The target was a DUF2249 domain-containing protein from Mesorhizobium, possibly a single domain of it, with this sequence: MEDSMGGKARTNLQGRMAEPYDVRRLHPAKKQSAVMSMFDSLEPGHAISVVLDFDPARLKRRFEAFFADDFTWICLELGPREWLVEIGRRKPAR

The starting binder was an antibody Fv: VH: EVQLVESGGGLVQPGGSLRLSCAASGFTFDDEEFHWVRQAPGKGLEWVAATDTSDGDTTYADSVKGRFTISADTSKNTAYLQMNSLRAEDTAVYYCAREYGPGYGLLYYWGQGTLVTVSS VL: DIQMTQSPSSLSASVGDRVTITCRASQSILKMLAWYQQKPGKAPKLLIYSASKLRSGVPSRFSGSRSGTDFTLTISSLQPEDFATYYCQQLFEFSTFGQGTKVEIK

Structure prediction before any mutation:
Amino acid sequence: MEDSMGGKARTNLQGRMAEPYDVRRLHPAKKQSAVMSMFDSLEPGHAISVVLDFDPARLKRRFEAFFADDFTWICLELGPREWLVEIGRRKPAR
Amino acid sequence: EVQLVESGGGLVQPGGSLRLSCAASGFTFDDEEFHWVRQAPGKGLEWVAATDTSDGDTTYADSVKGRFTISADTSKNTAYLQMNSLRAEDTAVYYCAREYGPGYGLLYYWGQGTLVTVSS
Amino acid sequence: DIQMTQSPSSLSASVGDRVTITCRASQSILKMLAWYQQKPGKAPKLLIYSASKLRSGVPSRFSGSRSGTDFTLTISSLQPEDFATYYCQQLFEFSTFGQGTKVEIK
Repeated sequence: MEDSMGGKARTNLQGRMAEPYDVRRLHPAKKQSAVMSMFDSLEPGHAISVVLDFDPARLKRRFEAFFADDFTWICLELGPREWLVEIGRRKPAR
Repeated sequence: EVQLVESGGGLVQPGGSLRLSCAASGFTFDDEEFHWVRQAPGKGLEWVAATDTSDGDTTYADSVKGRFTISADTSKNTAYLQMNSLRAEDTAVYYCAREYGPGYGLLYYWGQGTLVTVSS
Repeated sequence: DIQMTQSPSSLSASVGDRVTITCRASQSILKMLAWYQQKPGKAPKLLIYSASKLRSGVPSRFSGSRSGTDFTLTISSLQPEDFATYYCQQLFEFSTFGQGTKVEIK
């Protein structure tokens, strides 16, 4: 299968990225869209950790608006300069 | 009751400047995103600029970057669009719009618009 | 930048017709698309968000769908108050509107 660079995440055998996905050097307009694309590419039950240089509250609200019931959100490191957030994709309900 | 009222439109010569205002009422101004969207006569909608009143972040469409400046004064519940180096193609009705909630991106509240005409 | 190509530019229809309007994004925007209705001399009104979710108070004859980068607004049975211009808006990176589709009375 061709790897679409449309946001497919790379994860370890336990469904977590080997290294955090760091958006700090991306253009400001692409930081949130990059995170959302990586999330969209996750297999159910898998997660990514992301490094952000902005308060993630608005990004979390976009997840609530567009991915409600499909994501988990754990803030691992709090700012004010740098946030580490784990974003997981829920498994489908049985 | 949420209301947005634009003002400051008018006739201006090419190369001139104009400042638009968007007076807001019925909500707290200091935790929202405001947008300017324009519509040339008989044409479609074009997003112009946005500002986040909580941290002052601004974004602009390429067509206005470097010429227009969006700002807000939370003490007056008013957003502004300073338009410099105006061109004929900037002729439009300018709408002020506000998101449904912080970070949603959805333009739920709109003003009535104010007409800007750039003509010799 | 992300371009939204909306079609058709205009259409003529009768009350009771099924109307379909399409927007195509130049790249993936996930489901981050909204639809607006605008009547002459009025500001636009939000109808649909997240590609398919209706704003509260919008009649159920309006629906939205997504297939990849193609998005569709459908009016199942056109009513007199539905003659208007419709715009899509992508919300993925910045904000970009489609060119609009004018729905006119036949």

The site was mostly helical, comprising target residues A29, K30, S33, M36, S37, D40, R58, R61, R62, A65 and F66, along with loop residues F67 and D70. Numbering ran sequentially along each chain, and antibody residues are identified as heavy-chain or light-chain. All structures and binding effects were computed, so experiments might show otherwise.

The first mutant carried heavy-chain P102A/Y104T in CDR-H3, where the proline had packed on target R61 and the tyrosine on R61 and A65. It was predicted to bind more tightly than the starting design and became the current lead. The threonine kept both packing contacts, backbone hydrogen bonds formed from the alanine to R61 and the threonine to R62, and heavy-chain D31 gained a salt bridge to R61. Smaller residues and the removal of proline's constraint may have let the loop settle against the helix.

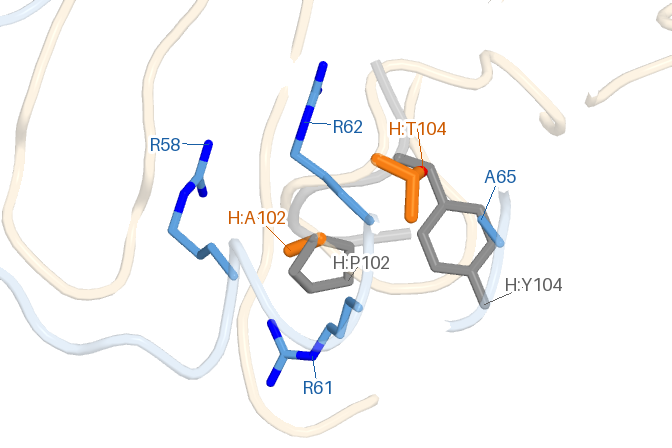
Heavy-chain P102A/Y104T beside target R58, R61, R62 and A65, with old side chains gray, new ones orange and target residues blue. Throughout, dashed lines are the polar contacts of just the one model drawn; the text follows the consensus of the predictions, so the two can differ.

Heavy-chain D31Y/T104R replaced the CDR-H1 aspartate paired with target R61 and the threonine touching R61, R62 and A65. The prediction was a worse binder. The tyrosine found no steady partner, the arginine touched only A65, and heavy-chain G103 lost its backbone bond to R62. Removing an acid and adding a base probably suited this arginine-rich surface poorly.

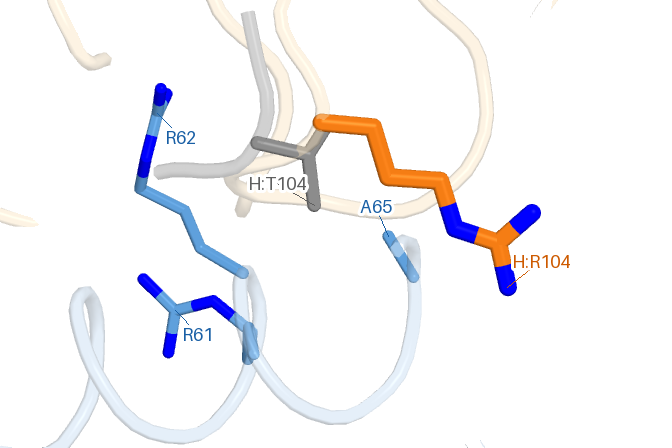
Heavy-chain T104R with target R61, R62 and A65.

In heavy-chain L106I/light-chain S50N, both original residues had packed on target F66, and the CDR-L2 serine had also hydrogen-bonded to its backbone. The computed effect on binding was a loss. Both replacements still touched F66, but that bond disappeared, as did packing by light-chain K31 on target F67. The changed shapes may have disturbed a close fit.

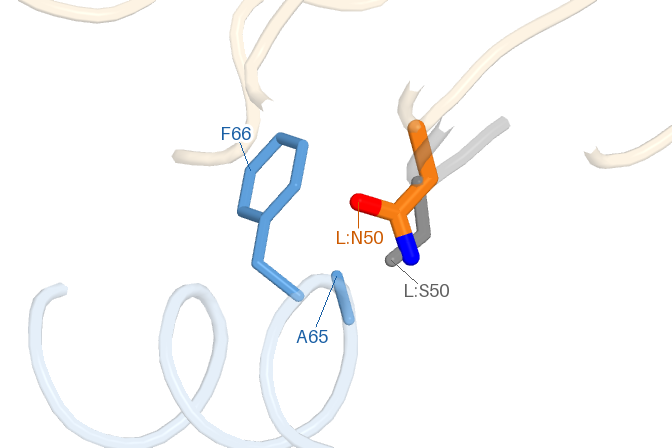
Light-chain S50N with target A65 and F66.

Heavy-chain E33D/F34L, in CDR-H1, shortened a glutamate paired with target R58 and replaced a phenylalanine with no steady target contact. Predicted binding was on par with the current lead, which was retained. The aspartate kept the salt bridge and the leucine stayed out of contact, suggesting that either acid could reach the flexible arginine.

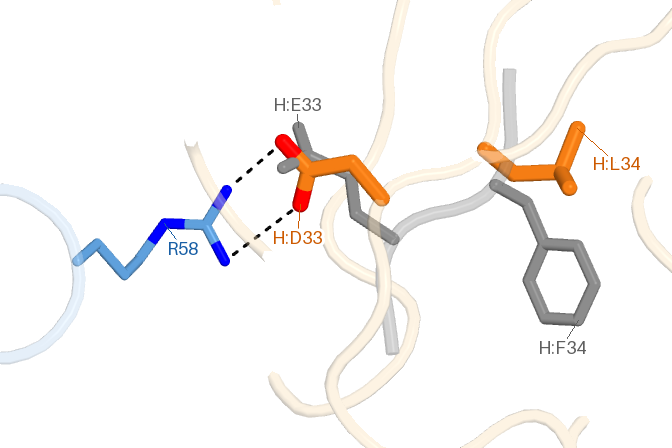
Heavy-chain E33D/F34L with target R58.

Light-chain L33I/S50Y changed a leucine that grazed target F66 and the serine bonded to its backbone. This was modelled as a much worse binder. The isoleucine made no steady contact. The tyrosine kept the bond and packing, but light-chain K31 lost its hold on F66 and F67, so the bulky ring may have displaced its neighbours.

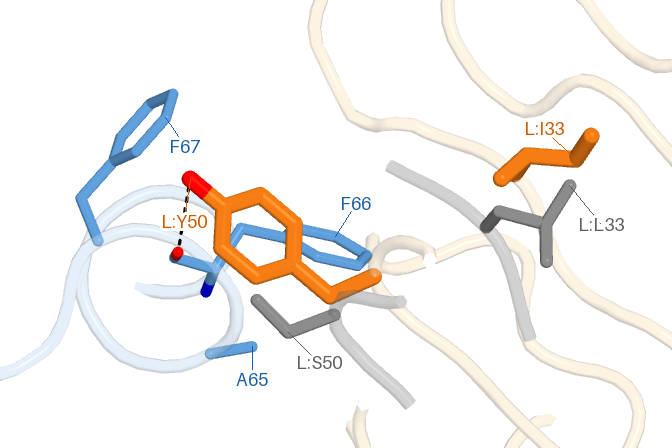
Light-chain L33I/S50Y with target A65, F66 and F67.

Heavy-chain E33D/light-chain L91V combined the shorter acid facing target R58 with a swap at a CDR-L3 leucine that packed on F66 and bonded through the backbone to R62. The binding prediction was essentially unchanged, and the lead stood. Both positions kept their contacts, although CDR-H3 lost some hydrogen bonds. Valine apparently offered enough hydrophobic surface for F66.

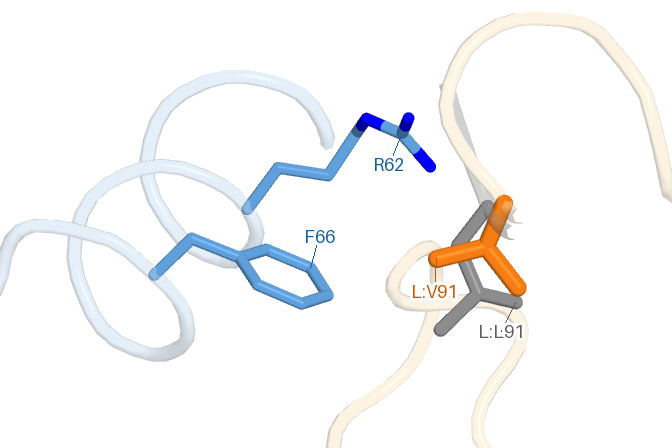
Light-chain L91V with target R62 and F66.

Light-chain L30D/S50N replaced a CDR-L1 leucine resting on target M36 and D40, along with the serine at F66. Binding was predicted to be far weaker than for the current lead. No reliable complex emerged, so contacts could not be read. An aspartate would plausibly both forfeit packing on the methionine and repel D40.

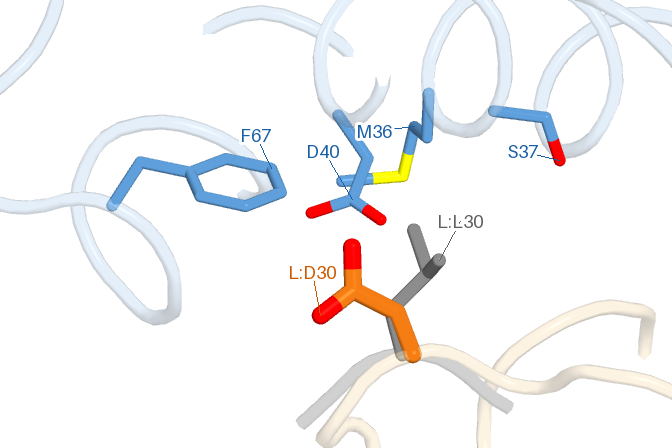
Light-chain L30D with target M36, S37, D40 and F67.

Heavy-chain G101F/light-chain M32V altered a glycine at the fringe of target R61 and a CDR-L1 methionine packed on M36 and F66. The model indicated about the same binding, and neither swap was carried forward. The phenylalanine only brushed R61, apparently adding little. The valine kept F66 but no longer reached M36, and heavy-chain G103 lost its bond to R62.

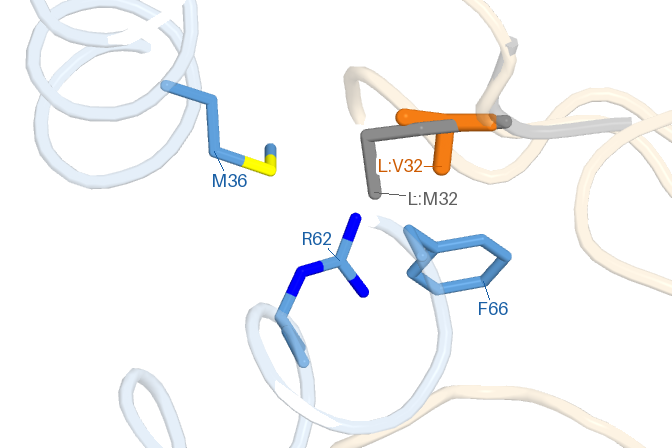
Light-chain M32V with target M36, R62 and F66.

In heavy-chain D52G/light-chain K31N, the CDR-H2 aspartate had paired with target R58, while the lysine had bonded to the F66 backbone, packed on F67 and paired with D70. The computed result was no appreciable change in binding, leaving the lead in place. The glycine hardly touched R58 and the asparagine kept only the backbone bond. Heavy-chain D55 took up a salt bridge to R58, and light-chain S50 bonded to the A65 backbone, which may have compensated.

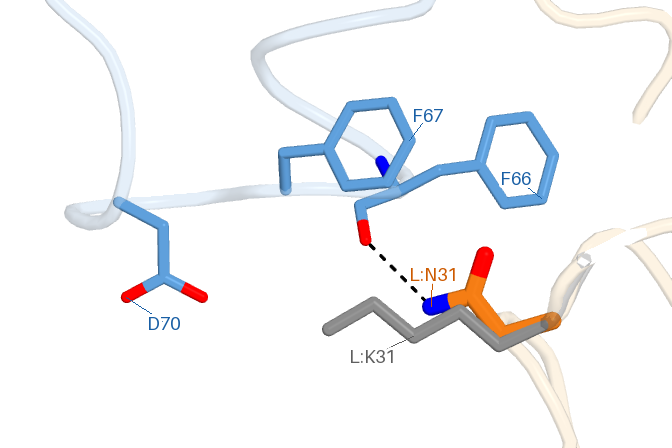
Light-chain K31N with target F66, F67 and D70.

Heavy-chain G103N/light-chain M32Y enlarged both the glycine whose backbone bonded to target R62 and the methionine lying on M36 and F66. The mutant was expected to bind far more loosely than the current lead. Its placement was too uncertain to assign contacts. Crowding at either position was possible, as was a need for glycine's backbone freedom.

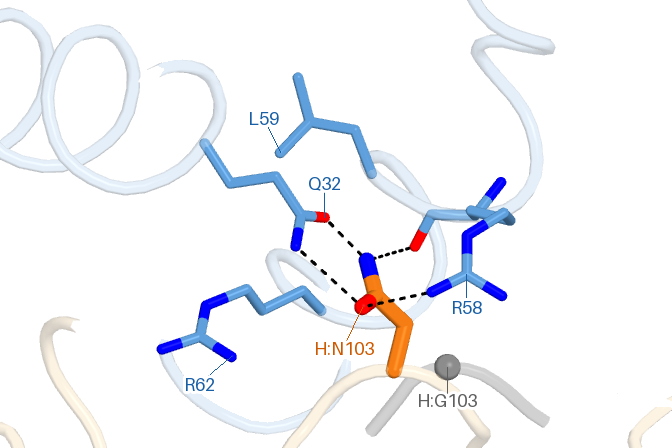
Heavy-chain G103N with target Q32, R58, L59 and R62.

Heavy-chain A102L/G103P replaced the CDR-H3 residues bonded through the backbone to target R61 and R62. A worse binder was predicted. Both bonds vanished as the leucine moved onto target E64 and A65 and the proline onto R61, and heavy-chain L106 left F66. Proline restricts the backbone and lacks an amide hydrogen, so the pair probably reshaped the loop.

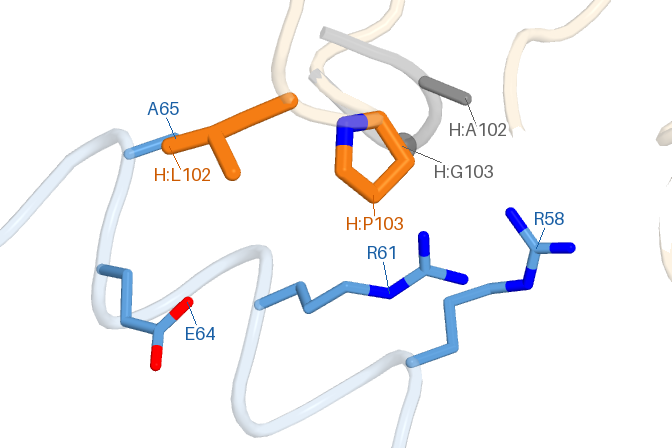
Heavy-chain A102L/G103P with target R58, R61, E64 and A65, the old binder being overlaid on the new pose.

Heavy-chain D52N/light-chain F94D neutralized an acid paired with target R58 and replaced a CDR-L3 ring packed on A29. Computed binding showed neither clear gain nor loss, and the lead was kept. The asparagine packed on R58 without a salt bridge, while the aspartate scarcely reached A29. Neither original contact seemed essential, perhaps because other acids lay near R58 and alanine offered little packing surface.

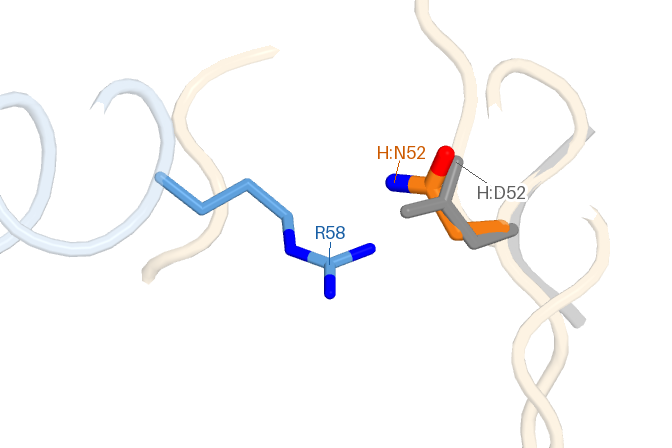
Heavy-chain D52N with target R58.

Light-chain M32L/S50L put leucines in place of the methionine on target M36 and F66 and the serine bonded to F66. Predicted binding was looser than that of the current lead. Packing persisted at both positions, but the serine's hydrogen bond, which a leucine side chain cannot supply, was gone. Heavy-chain contacts with R61 also rearranged, hinting at a shifted fit.

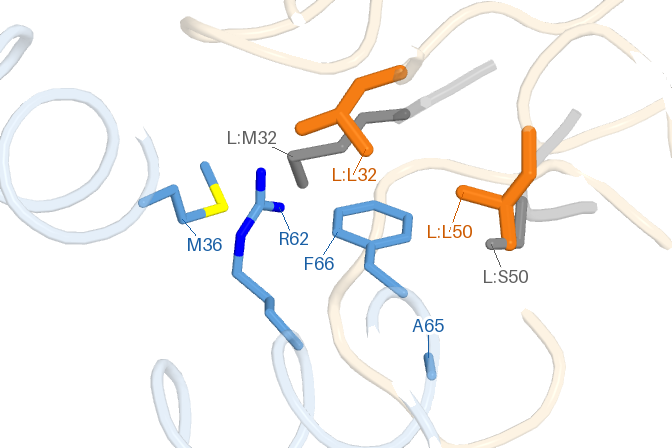
Light-chain M32L/S50L with target M36, R62, A65 and F66.

Heavy-chain E33H/light-chain S50Y changed the glutamate paired with target R58 and, again, the serine at F66. The model gave a much worse binder. The histidine lost the salt bridge, while the tyrosine packed on A65 and F66 and bonded to the A65 backbone instead. Lost charge may have contributed, but every mutant enlarging this serine had fared worse, suggesting limited room, although none tested it alone.

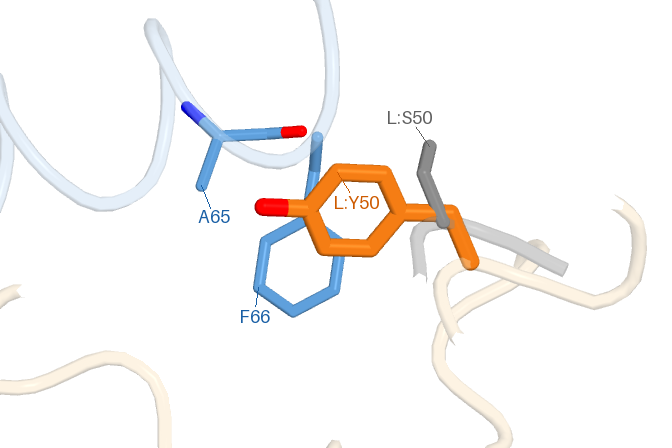
Light-chain S50Y with target A65 and F66.

Heavy-chain S54G/light-chain M32V replaced a CDR-H2 serine with no steady target contact and the methionine on target M36 and F66. The predicted effect on binding was a gain, and this mutant became the current lead. The glycine stayed out of contact, the valine packed only on F66, and light-chain K31 lost its bond to the F66 backbone. These contacts did not explain the gain. M32V had given no benefit alongside heavy-chain G101F, and neither swap was tested alone.

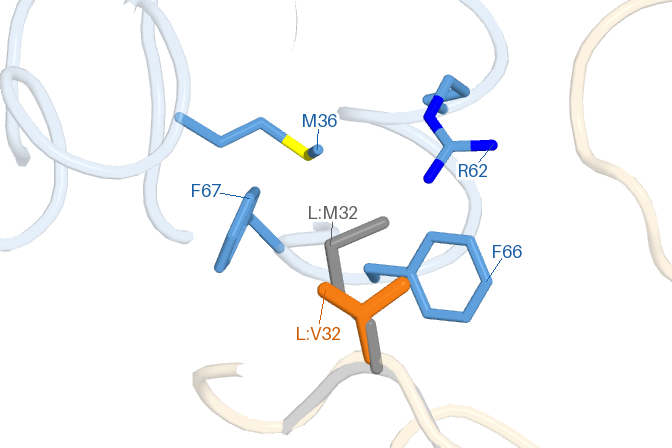
Light-chain M32V with target M36, R62, F66 and F67.

Heavy-chain F29I/E33D changed a CDR-H1 phenylalanine without steady target contact and the glutamate, which now only skimmed target R58. The mutant was predicted to match the current lead and was not adopted. The isoleucine remained out of contact. The aspartate formed a salt bridge to R58, perhaps redundant with that of heavy-chain D52.

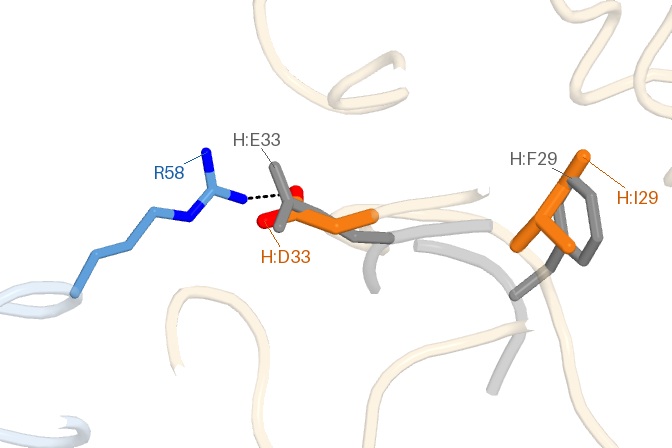
Heavy-chain F29I/E33D with target R58.

The best design overall carried heavy-chain S54G/P102A/Y104T and light-chain M32V. It was predicted, with a confidently modelled interface, to bind far better than the starting design. Its sequence was: VH: EVQLVESGGGLVQPGGSLRLSCAASGFTFDDEEFHWVRQAPGKGLEWVAATDTGDGDTTYADSVKGRFTISADTSKNTAYLQMNSLRAEDTAVYYCAREYGAGTGLLYYWGQGTLVTVSS VL: DIQMTQSPSSLSASVGDRVTITCRASQSILKVLAWYQQKPGKAPKLLIYSASKLRSGVPSRFSGSRSGTDFTLTISSLQPEDFATYYCQQLFEFSTFGQGTKVEIK

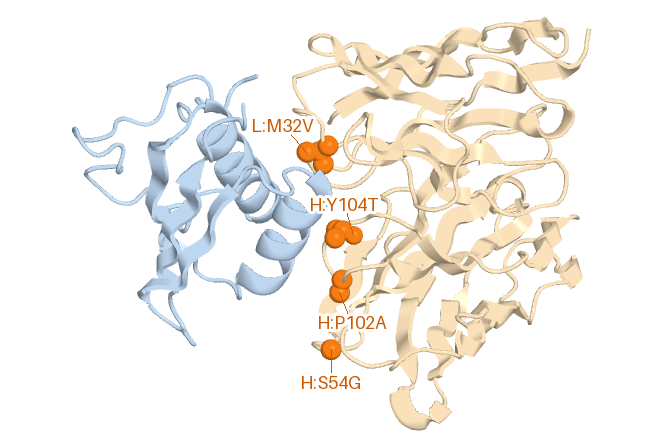
The final complex, with the target pale blue, the binder pale orange and side chains differing from the start shown as orange spheres.

The predictions favored a compact CDR-H3, with heavy-chain A102, G103 and T104 making backbone hydrogen bonds to target R61 and R62. They also favored acids facing the arginines: heavy-chain D31 at R61, and some acid near R58, whose exact position seemed flexible. Target F66 was best served by aliphatic side chains at heavy-chain 106 and light-chain 32 and 91, together with the small, hydrogen-bonding light-chain S50. Light-chain L30 and F92 covered target M36, and light-chain E93 paired with target K30, although the last two were never swapped. Light-chain K31 and F94 appeared more tolerant of change.

The predictions argued against enlarging light-chain S50, replacing heavy-chain G103, placing an acid at light-chain 30 near target D40, or adding positive charge beside the target arginines. Because all swaps came in pairs, these preferences remained inferences.